# Nanobody design review: ribosomal RNA large subunit methyltransferase H

The target was ribosomal RNA large subunit methyltransferase H from Alphaproteobacteria.

Target sequence: MKIIIFAFGSFNNSPYKIIFEEFIKRITFKIELRELKLKNANNLNSDLLKQKECEIILNNIKKDDVIIALDEKGKQLDSVEFSKIINNYRINCSRDIIFILGGADGLDQMIIKRANLVMSLSKMTLPHLMARIVLIEQIYRAQTIINNHPYHRV

Starting nanobody, numbered sequentially along the chain: QVQLQESGGGLVQAGGSLKLSCTASGLTFSLQAMGWFRQIARKKREFVASIEIILGKKNYLDSVKGRFIISRDDAKNTLYLQMNSLKPEDTAVYYCAAQKTLRYSLSEDWFDYWGQGTQVTVSS

The two are predicted to dock like this:
Amino acid sequence: MKIIIFAFGSFNNSPYKIIFEEFIKRITFKIELRELKLKNANNLNSDLLKQKECEIILNNIKKDDVIIALDEKGKQLDSVEFSKIINNYRINCSRDIIFILGGADGLDQMIIKRANLVMSLSKMTLPHLMARIVLIEQIYRAQTIINNHPYHRV
Amino acid sequence: QVQLQESGGGLVQAGGSLKLSCTASGLTFSLQAMGWFRQIARKKREFVASIEIILGKKNYLDSVKGRFIISRDDAKNTLYLQMNSLKPEDTAVYYCAAQKTLRYSLSEDWFDYWGQGTQVTVSS
């Protein structure tokens, strides 16, 4: 089982890259970030951008992959609940777990319907790179809850 | 791919109790939630209750909260609805439903599998 994060755009030289990589080092699950590219994104309207992003995502997933879509109107979970869901997928499925961070305009409904879970990181709007940091920190936290590491305090 | 079969409907007097059952078969490992809807006459289906498969979180329609209890037997893949303190306005066809995608919305549009329905009639 591998955890894969799909996100559009690159960290480039952002300080967020360093923070993200520090959490990656602490995660013992097989995990990777896939920075997906969409050509000419600045010239596309909201609906067309979401369609193009959807096409790229669908071309990069397998039929049996577990899909967790991140959407601001998604289900709110606390860290213990999130860890239970991740552990259930880890124990009961031999598939990859794919987190999908949508672009600025959110996710196409085809991705939402394909997902096994549609969740929200916050009711507040998060900048895209910050959303990556919140996600990787919560994945690490889920690991620590599963392993009874003292990082998470109840 | 998933088949849902309800049982336990019938006629009951106001104030009485009834327990509905729904057995799921087929590719049930993909299910994320199960629930009950009801349909009164020719109105659209109304959400009654749901339970999440992994987390066990329960949701209820406000008008049945405290009277209806949803539960699930994981070993039997069976969903239950214990209906207590029944009122004539609870008279409906009750449908078992299941979701492949766990999400905030409990609209009927987000339930992928449906049973045939079972009639519950509450007489006064």

All structures here were modelled, and every statement about binding is a prediction from those models rather than a measurement.

## CDR2 and the target's helices

In the first step, the binder carrying Glu52Asp/Trp110Tyr was predicted to associate with the target on par with the incumbent, the starting design, which stayed. In CDR2, Asp52 kept the salt bridge to target Lys75. In CDR3, Tyr110 lost tryptophan's packing against target Ile112 and Lys113. Binder Thr101 also lost its hydrogen bond to the Lys113 backbone, and binder Arg103 its contact with target Val118. The contacts do not explain why these losses were tolerated.

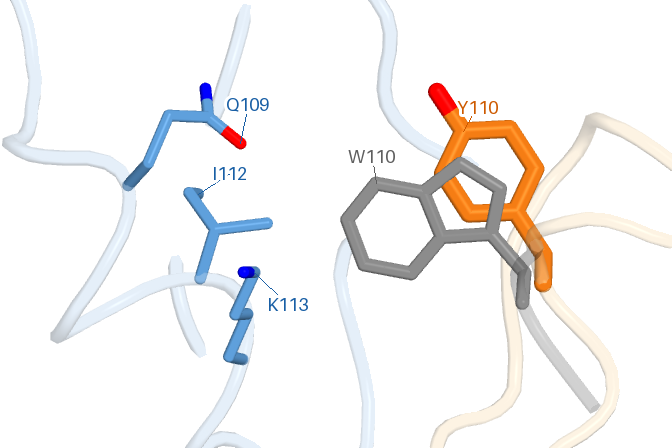
Trp110Tyr near target Gln109, Ile112 and Lys113, with the old side chain gray, the new one orange and target residues blue. The close-ups each come from a single predicted structure, whose polar contacts are dashed; the text goes by what most predictions agree on, which may be fewer bonds.

As a variant of the incumbent, Leu55Ser was predicted to be a much weaker binder. This CDR2 leucine had rested on the target helix bearing Glu81, Lys84 and Ile85, and the mutant could not be placed reliably. A small, polar serine probably could not cover Ile85 and the aliphatic stems of its charged neighbors.

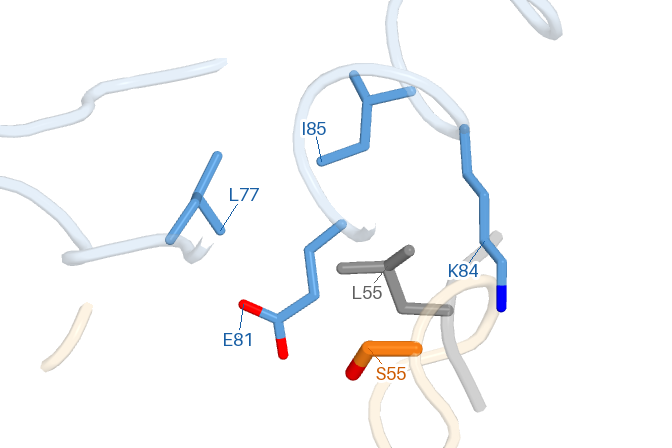
Leu55Ser with target Leu77, Glu81, Lys84 and Ile85.

The binder with Glu52Leu greatly underperformed the incumbent in the prediction. No dependable complex emerged, and leucine cannot form a salt bridge with target Lys75. Since aspartate had preserved that bridge, charge seemed to matter more than length here.

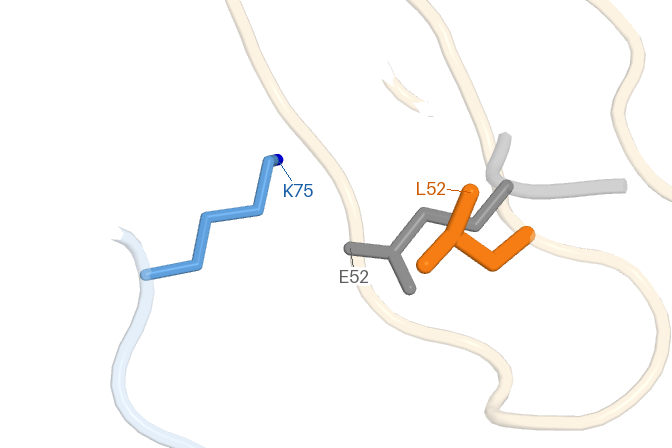
Glu52Leu beside target Lys75.

Taken on its own, Ile54Pro appeared to disfavor modelled binding strongly. The CDR2 isoleucine had packed against target Ile85 and Asn88, whereas the mutant's position was uncertain. Proline reaches less far and constrains the backbone, either of which could have spoiled the fit.

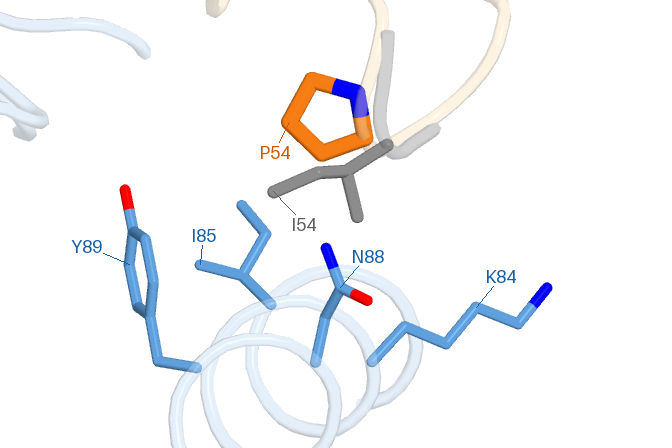
Ile54Pro with target Lys84, Ile85, Asn88 and Tyr89.

Predicted affinity following Ile54Tyr turned out far lower, again without a trustworthy binding geometry. With both a compact ring and a large aromatic disfavored, the surface at target Ile85 and Asn88 seemed to suit a medium-sized aliphatic side chain.

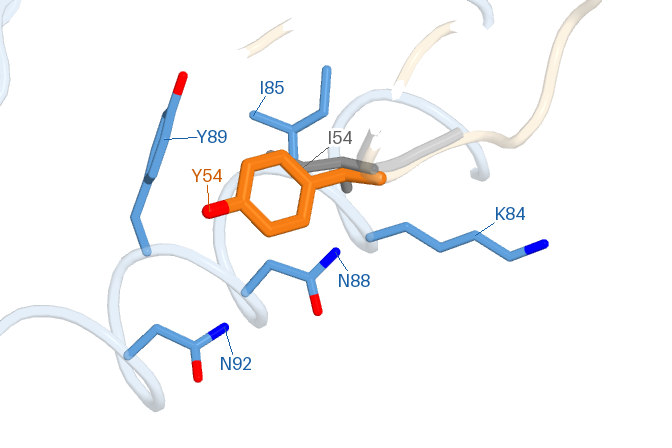
Ile54Tyr with target Ile85, Asn88, Tyr89 and Asn92.

## CDR3 along the target's strand

For the binder carrying Leu102Ile, predicted association was heavily disfavored relative to the incumbent. Leu102 had packed on target Lys75 and Leu117 while its backbone hydrogen-bonded to those of Asn116 and Val118, much as paired strands do. The mutant found no convincing placement. Isoleucine is similarly hydrophobic but branches closer to the backbone, which suggested a strict shape requirement.

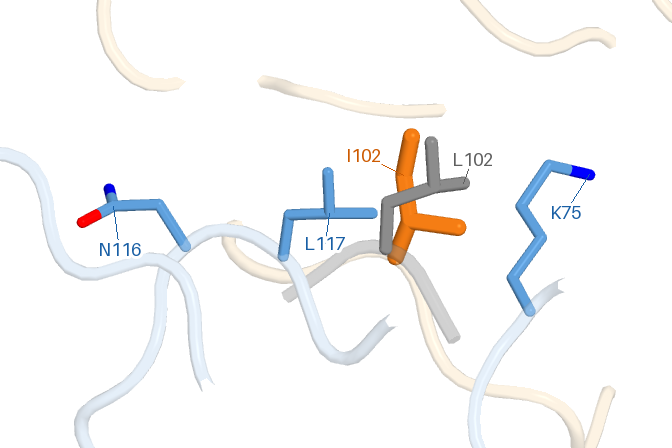
Leu102Ile with target Lys75, Asn116 and Leu117.

Thr101Ser made the incumbent a weaker predicted binder. Threonine had hydrogen-bonded to the backbone at target Lys113 and Ala115 and packed on Ala115. The serine complex was too uncertain to read, but the missing methyl group may have supplied packing and oriented the hydroxyl.

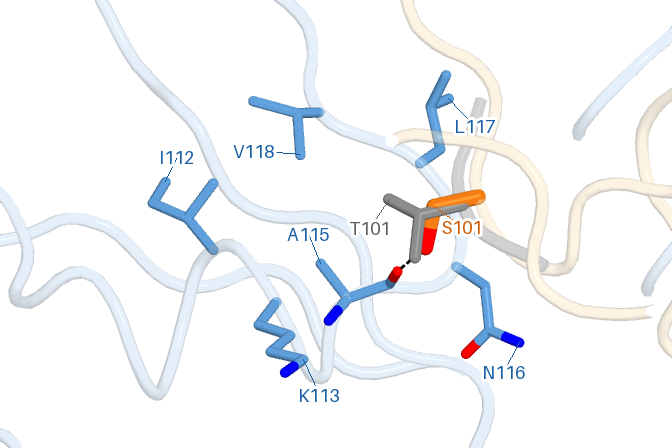
Thr101Ser with target Lys113, Ala115 and their neighbors.

The binder with Thr101Gly/Leu102Arg was predicted to fall far short of the incumbent, and its placement was unresolved. Glycine removed the side chain that had met target Ala115, while arginine put a positive charge where leucine had touched target Lys75. Either could have been responsible.

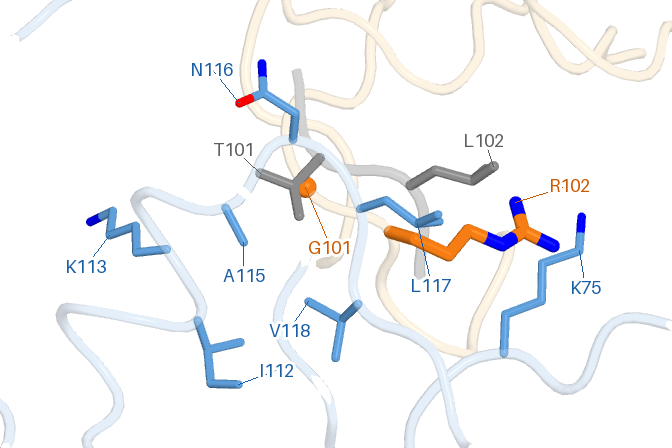
Thr101Gly/Leu102Arg with target Lys75, Lys113, Ala115 and Leu117.

## Around target Glu81, Lys75 and Val118

By itself, Lys57Glu appeared to disfavor predicted binding. This CDR2 lysine had sat near the like charge of target Lys75, but had also packed against target Glu81 and formed a salt bridge with it. The mutant gave no reliable complex. Trading that bridge for repulsion probably outweighed any relief near Lys75.

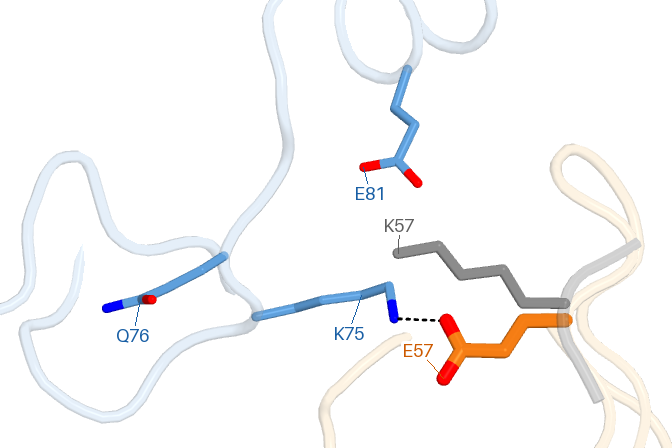
Lys57Glu with target Lys75, Gln76 and Glu81.

Computed affinity following Ile54Tyr/Arg103Lys came out much lower. The old contacts, Ile54 on target Ile85 and Asn88 and Arg103 on target Val118, had no clearly modelled replacements. Ile54Tyr had already been very costly alone, so this step revealed little about lysine at 103.

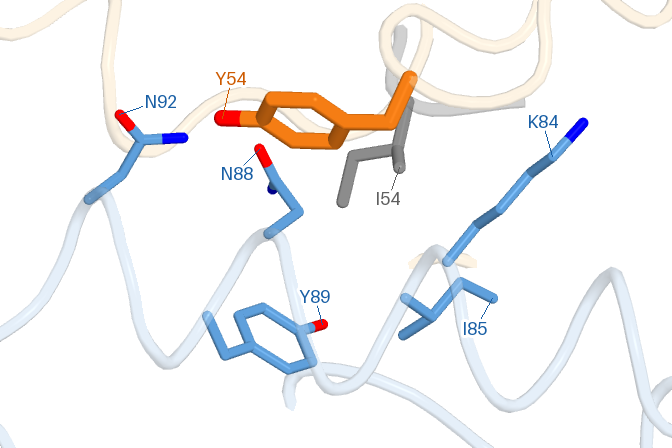
Ile54Tyr, from the double mutant, with target Ile85, Asn88 and Tyr89.

For the binder carrying Tyr104Ser, predicted association was strongly favored over the incumbent. The CDR3 tyrosine had only grazed the target loop of Lys73, Gly74 and Lys75. Serine hydrogen-bonded to the Lys73 backbone and packed on Lys75, apparently because its short side chain could bring a hydroxyl to the loop without a bulky ring to accommodate. This design became the incumbent.

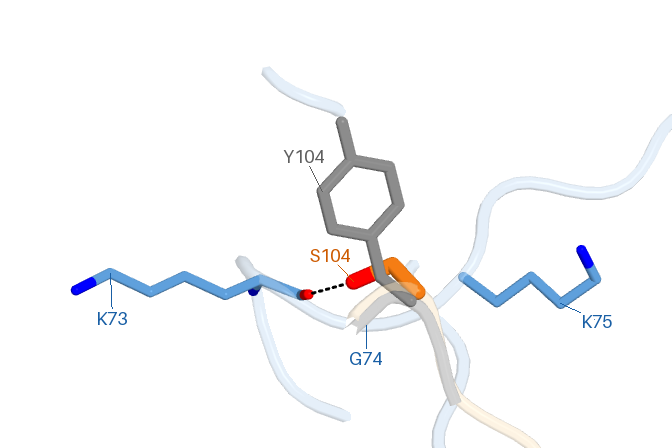
Tyr104Ser with target Lys73, Gly74 and Lys75.

As a variant of the new incumbent, Leu102His was a far weaker binder by prediction, with no settled position on the target. A flat, polar ring was probably a poor substitute for leucine against target Lys75 and Leu117. Like the isoleucine result, this pointed to a site fitted closely to leucine.

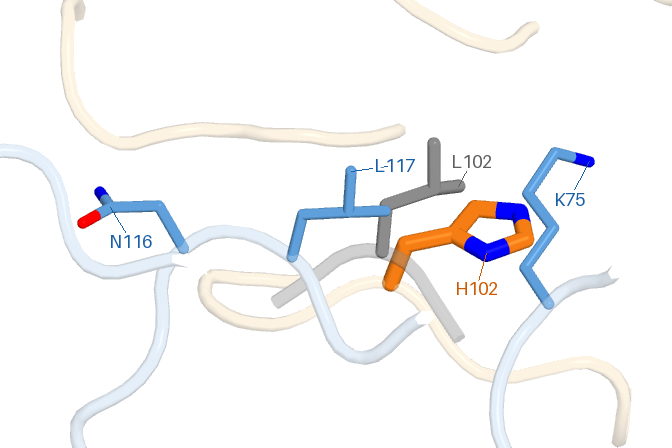
Leu102His with target Lys75, Asn116 and Leu117.

The binder with Leu55Ser, now alongside Ser104, was predicted to underperform the incumbent by a wide margin. Serine made no lasting target contact where leucine had covered Glu81, Lys84 and Ile85. The gain in CDR3 had apparently not made this CDR2 packing dispensable.

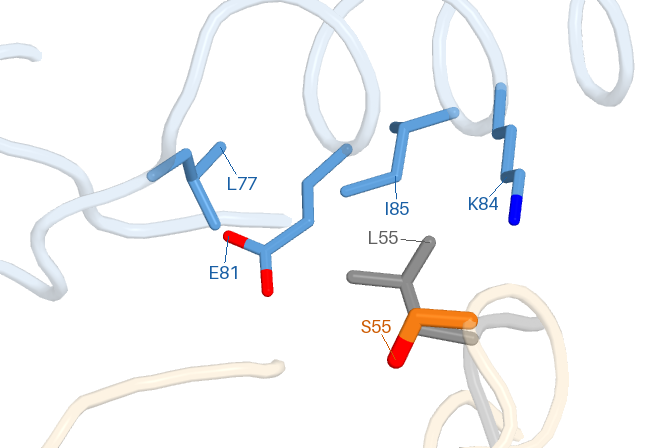
Leu55Ser with target Leu77, Glu81, Lys84 and Ile85.

Taken together, Thr101Ser/Arg103Met appeared to disfavor computed binding. Ser101 kept the hydrogen bond to the target's Ala115 backbone but lost both the bond to Lys113 and the packing on Ala115. Met103 touched target Val118 as arginine had, while binder Ser104 stopped packing on target Lys75. The earlier single mutant made Thr101Ser the likelier cause, though methionine's share was unknown.

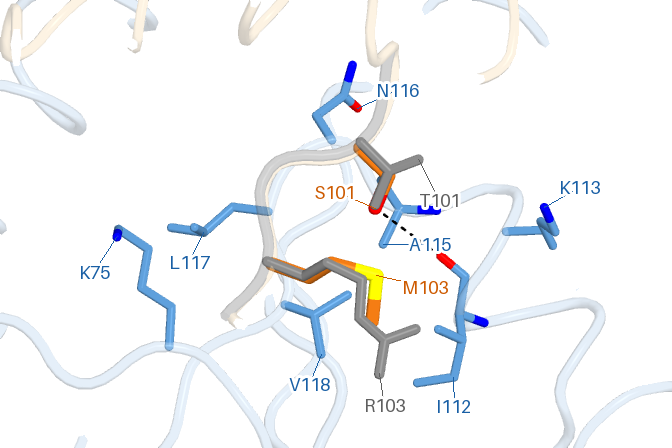
Thr101Ser/Arg103Met with target Lys75, Lys113, Ala115 and Val118.

Predicted affinity following Gly56Lys/Arg103Tyr turned out higher, and both mutations passed into the incumbent. CDR2 position 56 had no persistent target contact before or after. Tyr103 kept the packing on target Val118 and extended it to Lys73 and Gly74, plausibly because a flat ring can lie close against a glycine-containing loop. Binder Gln32 gained packing on target Asn116, and binder Asp109 a backbone hydrogen bond to target Lys113. Neither mutation was tested alone, so the credit belonged to the pair.

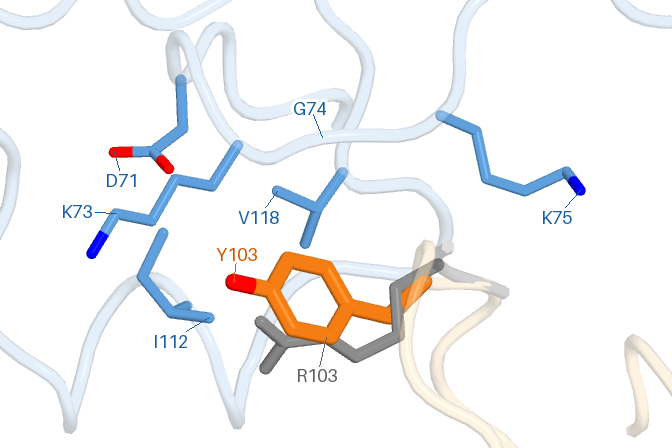
Arg103Tyr with target Lys73, Gly74, Val118 and nearby residues.

## Positions in CDR3 and CDR1

For the binder carrying Gln99Ala/Leu106His, modelled association was on par with the incumbent, which was retained. Neither CDR3 position engaged the target consistently before or after, which probably explained the tolerance.

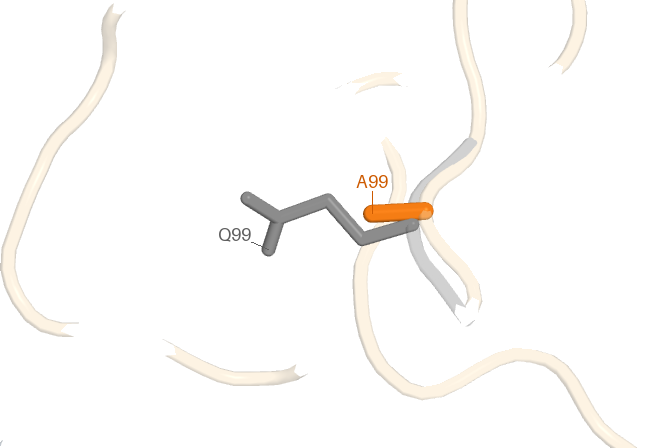
Gln99Ala, from the double mutant, with no target residue close enough to draw.

As a single variant of the incumbent, Gln99Ala was predicted to be about as effective a binder and was not adopted. Neither side chain held a target contact. Read with the preceding step, this suggested that Leu106His was also roughly neutral.

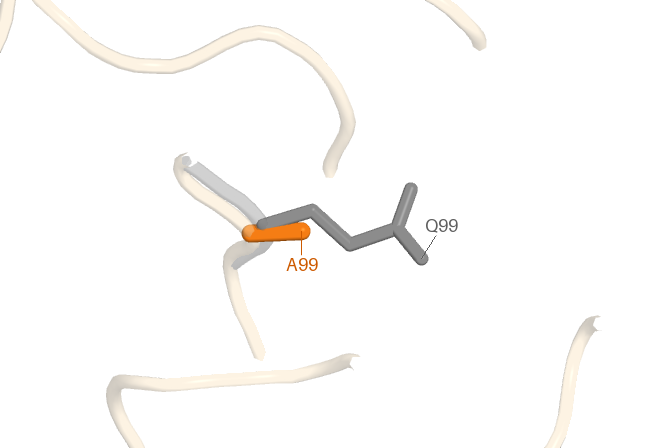
Gln99Ala, with no target residue near enough to show.

The binder with Thr28Val/Asp109Glu roughly matched the incumbent in the prediction and did not replace it. CDR1 position 28 stayed out of regular contact with the target. Glu109 kept the hydrogen bond to target Lys113, as expected for a bond made through the binder's backbone.

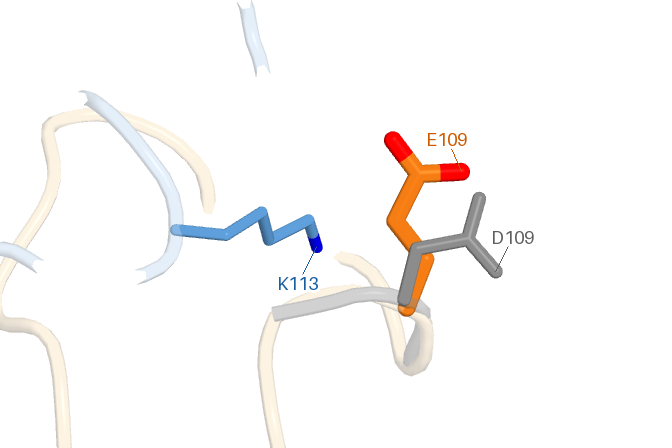
Asp109Glu beside target Lys113.

## The resulting complex

The best design carried Gly56Lys/Arg103Tyr/Tyr104Ser. It was predicted to bind far better than the starting nanobody, with a confidently modelled interface.

Final sequence: QVQLQESGGGLVQAGGSLKLSCTASGLTFSLQAMGWFRQIARKKREFVASIEIILKKKNYLDSVKGRFIISRDDAKNTLYLQMNSLKPEDTAVYYCAAQKTLYSSLSEDWFDYWGQGTQVTVSS

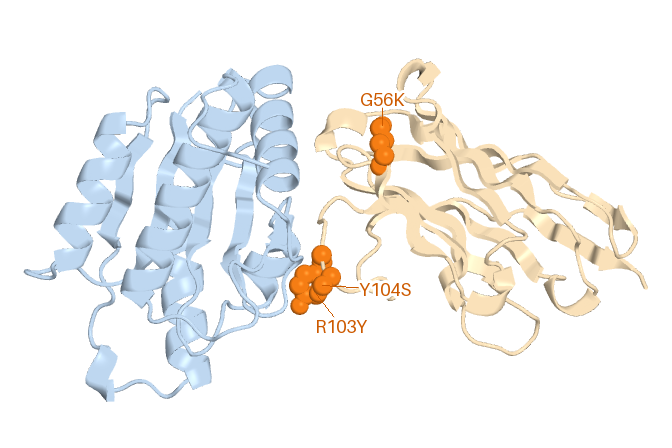
The whole final complex, with the target pale blue, the binder pale orange and the side chains of Gly56Lys/Arg103Tyr/Tyr104Ser as orange spheres.

## What this target wants

In CDR2, the predictions favored aliphatic packing flanked by complementary charges. Binder Ile54 and Leu55 covered the target helix around Ile85, an acidic residue at 52 paired with target Lys75, and binder Lys57 paired with target Glu81.

In CDR3, they favored Thr101, with both hydroxyl and methyl, at the target's Lys113 and Ala115, and Leu102 against target Lys75 and Leu117, its backbone bonded to Asn116 and Val118. The clearest single gain came from a small hydroxyl side chain at 104, reaching the target's Lys73 backbone. Tyrosine at 103 broadened the contact with that loop, though it was favored only in company with Lys56.

Binder Gln32 hydrogen-bonded to target Tyr89 and binder Lys100 to the target's Lys113 backbone, but neither was varied. Binder positions 28, 99, 106 and 109 tolerated the mutations tried, as did 110 within a double mutant.

The predictions argued against removing the charge at 52, reversing it at 57, placing proline or tyrosine at 54 or serine at 55, and returning to tyrosine at 104. At 101 and 102, even the conservative Thr101Ser and Leu102Ile were disfavored.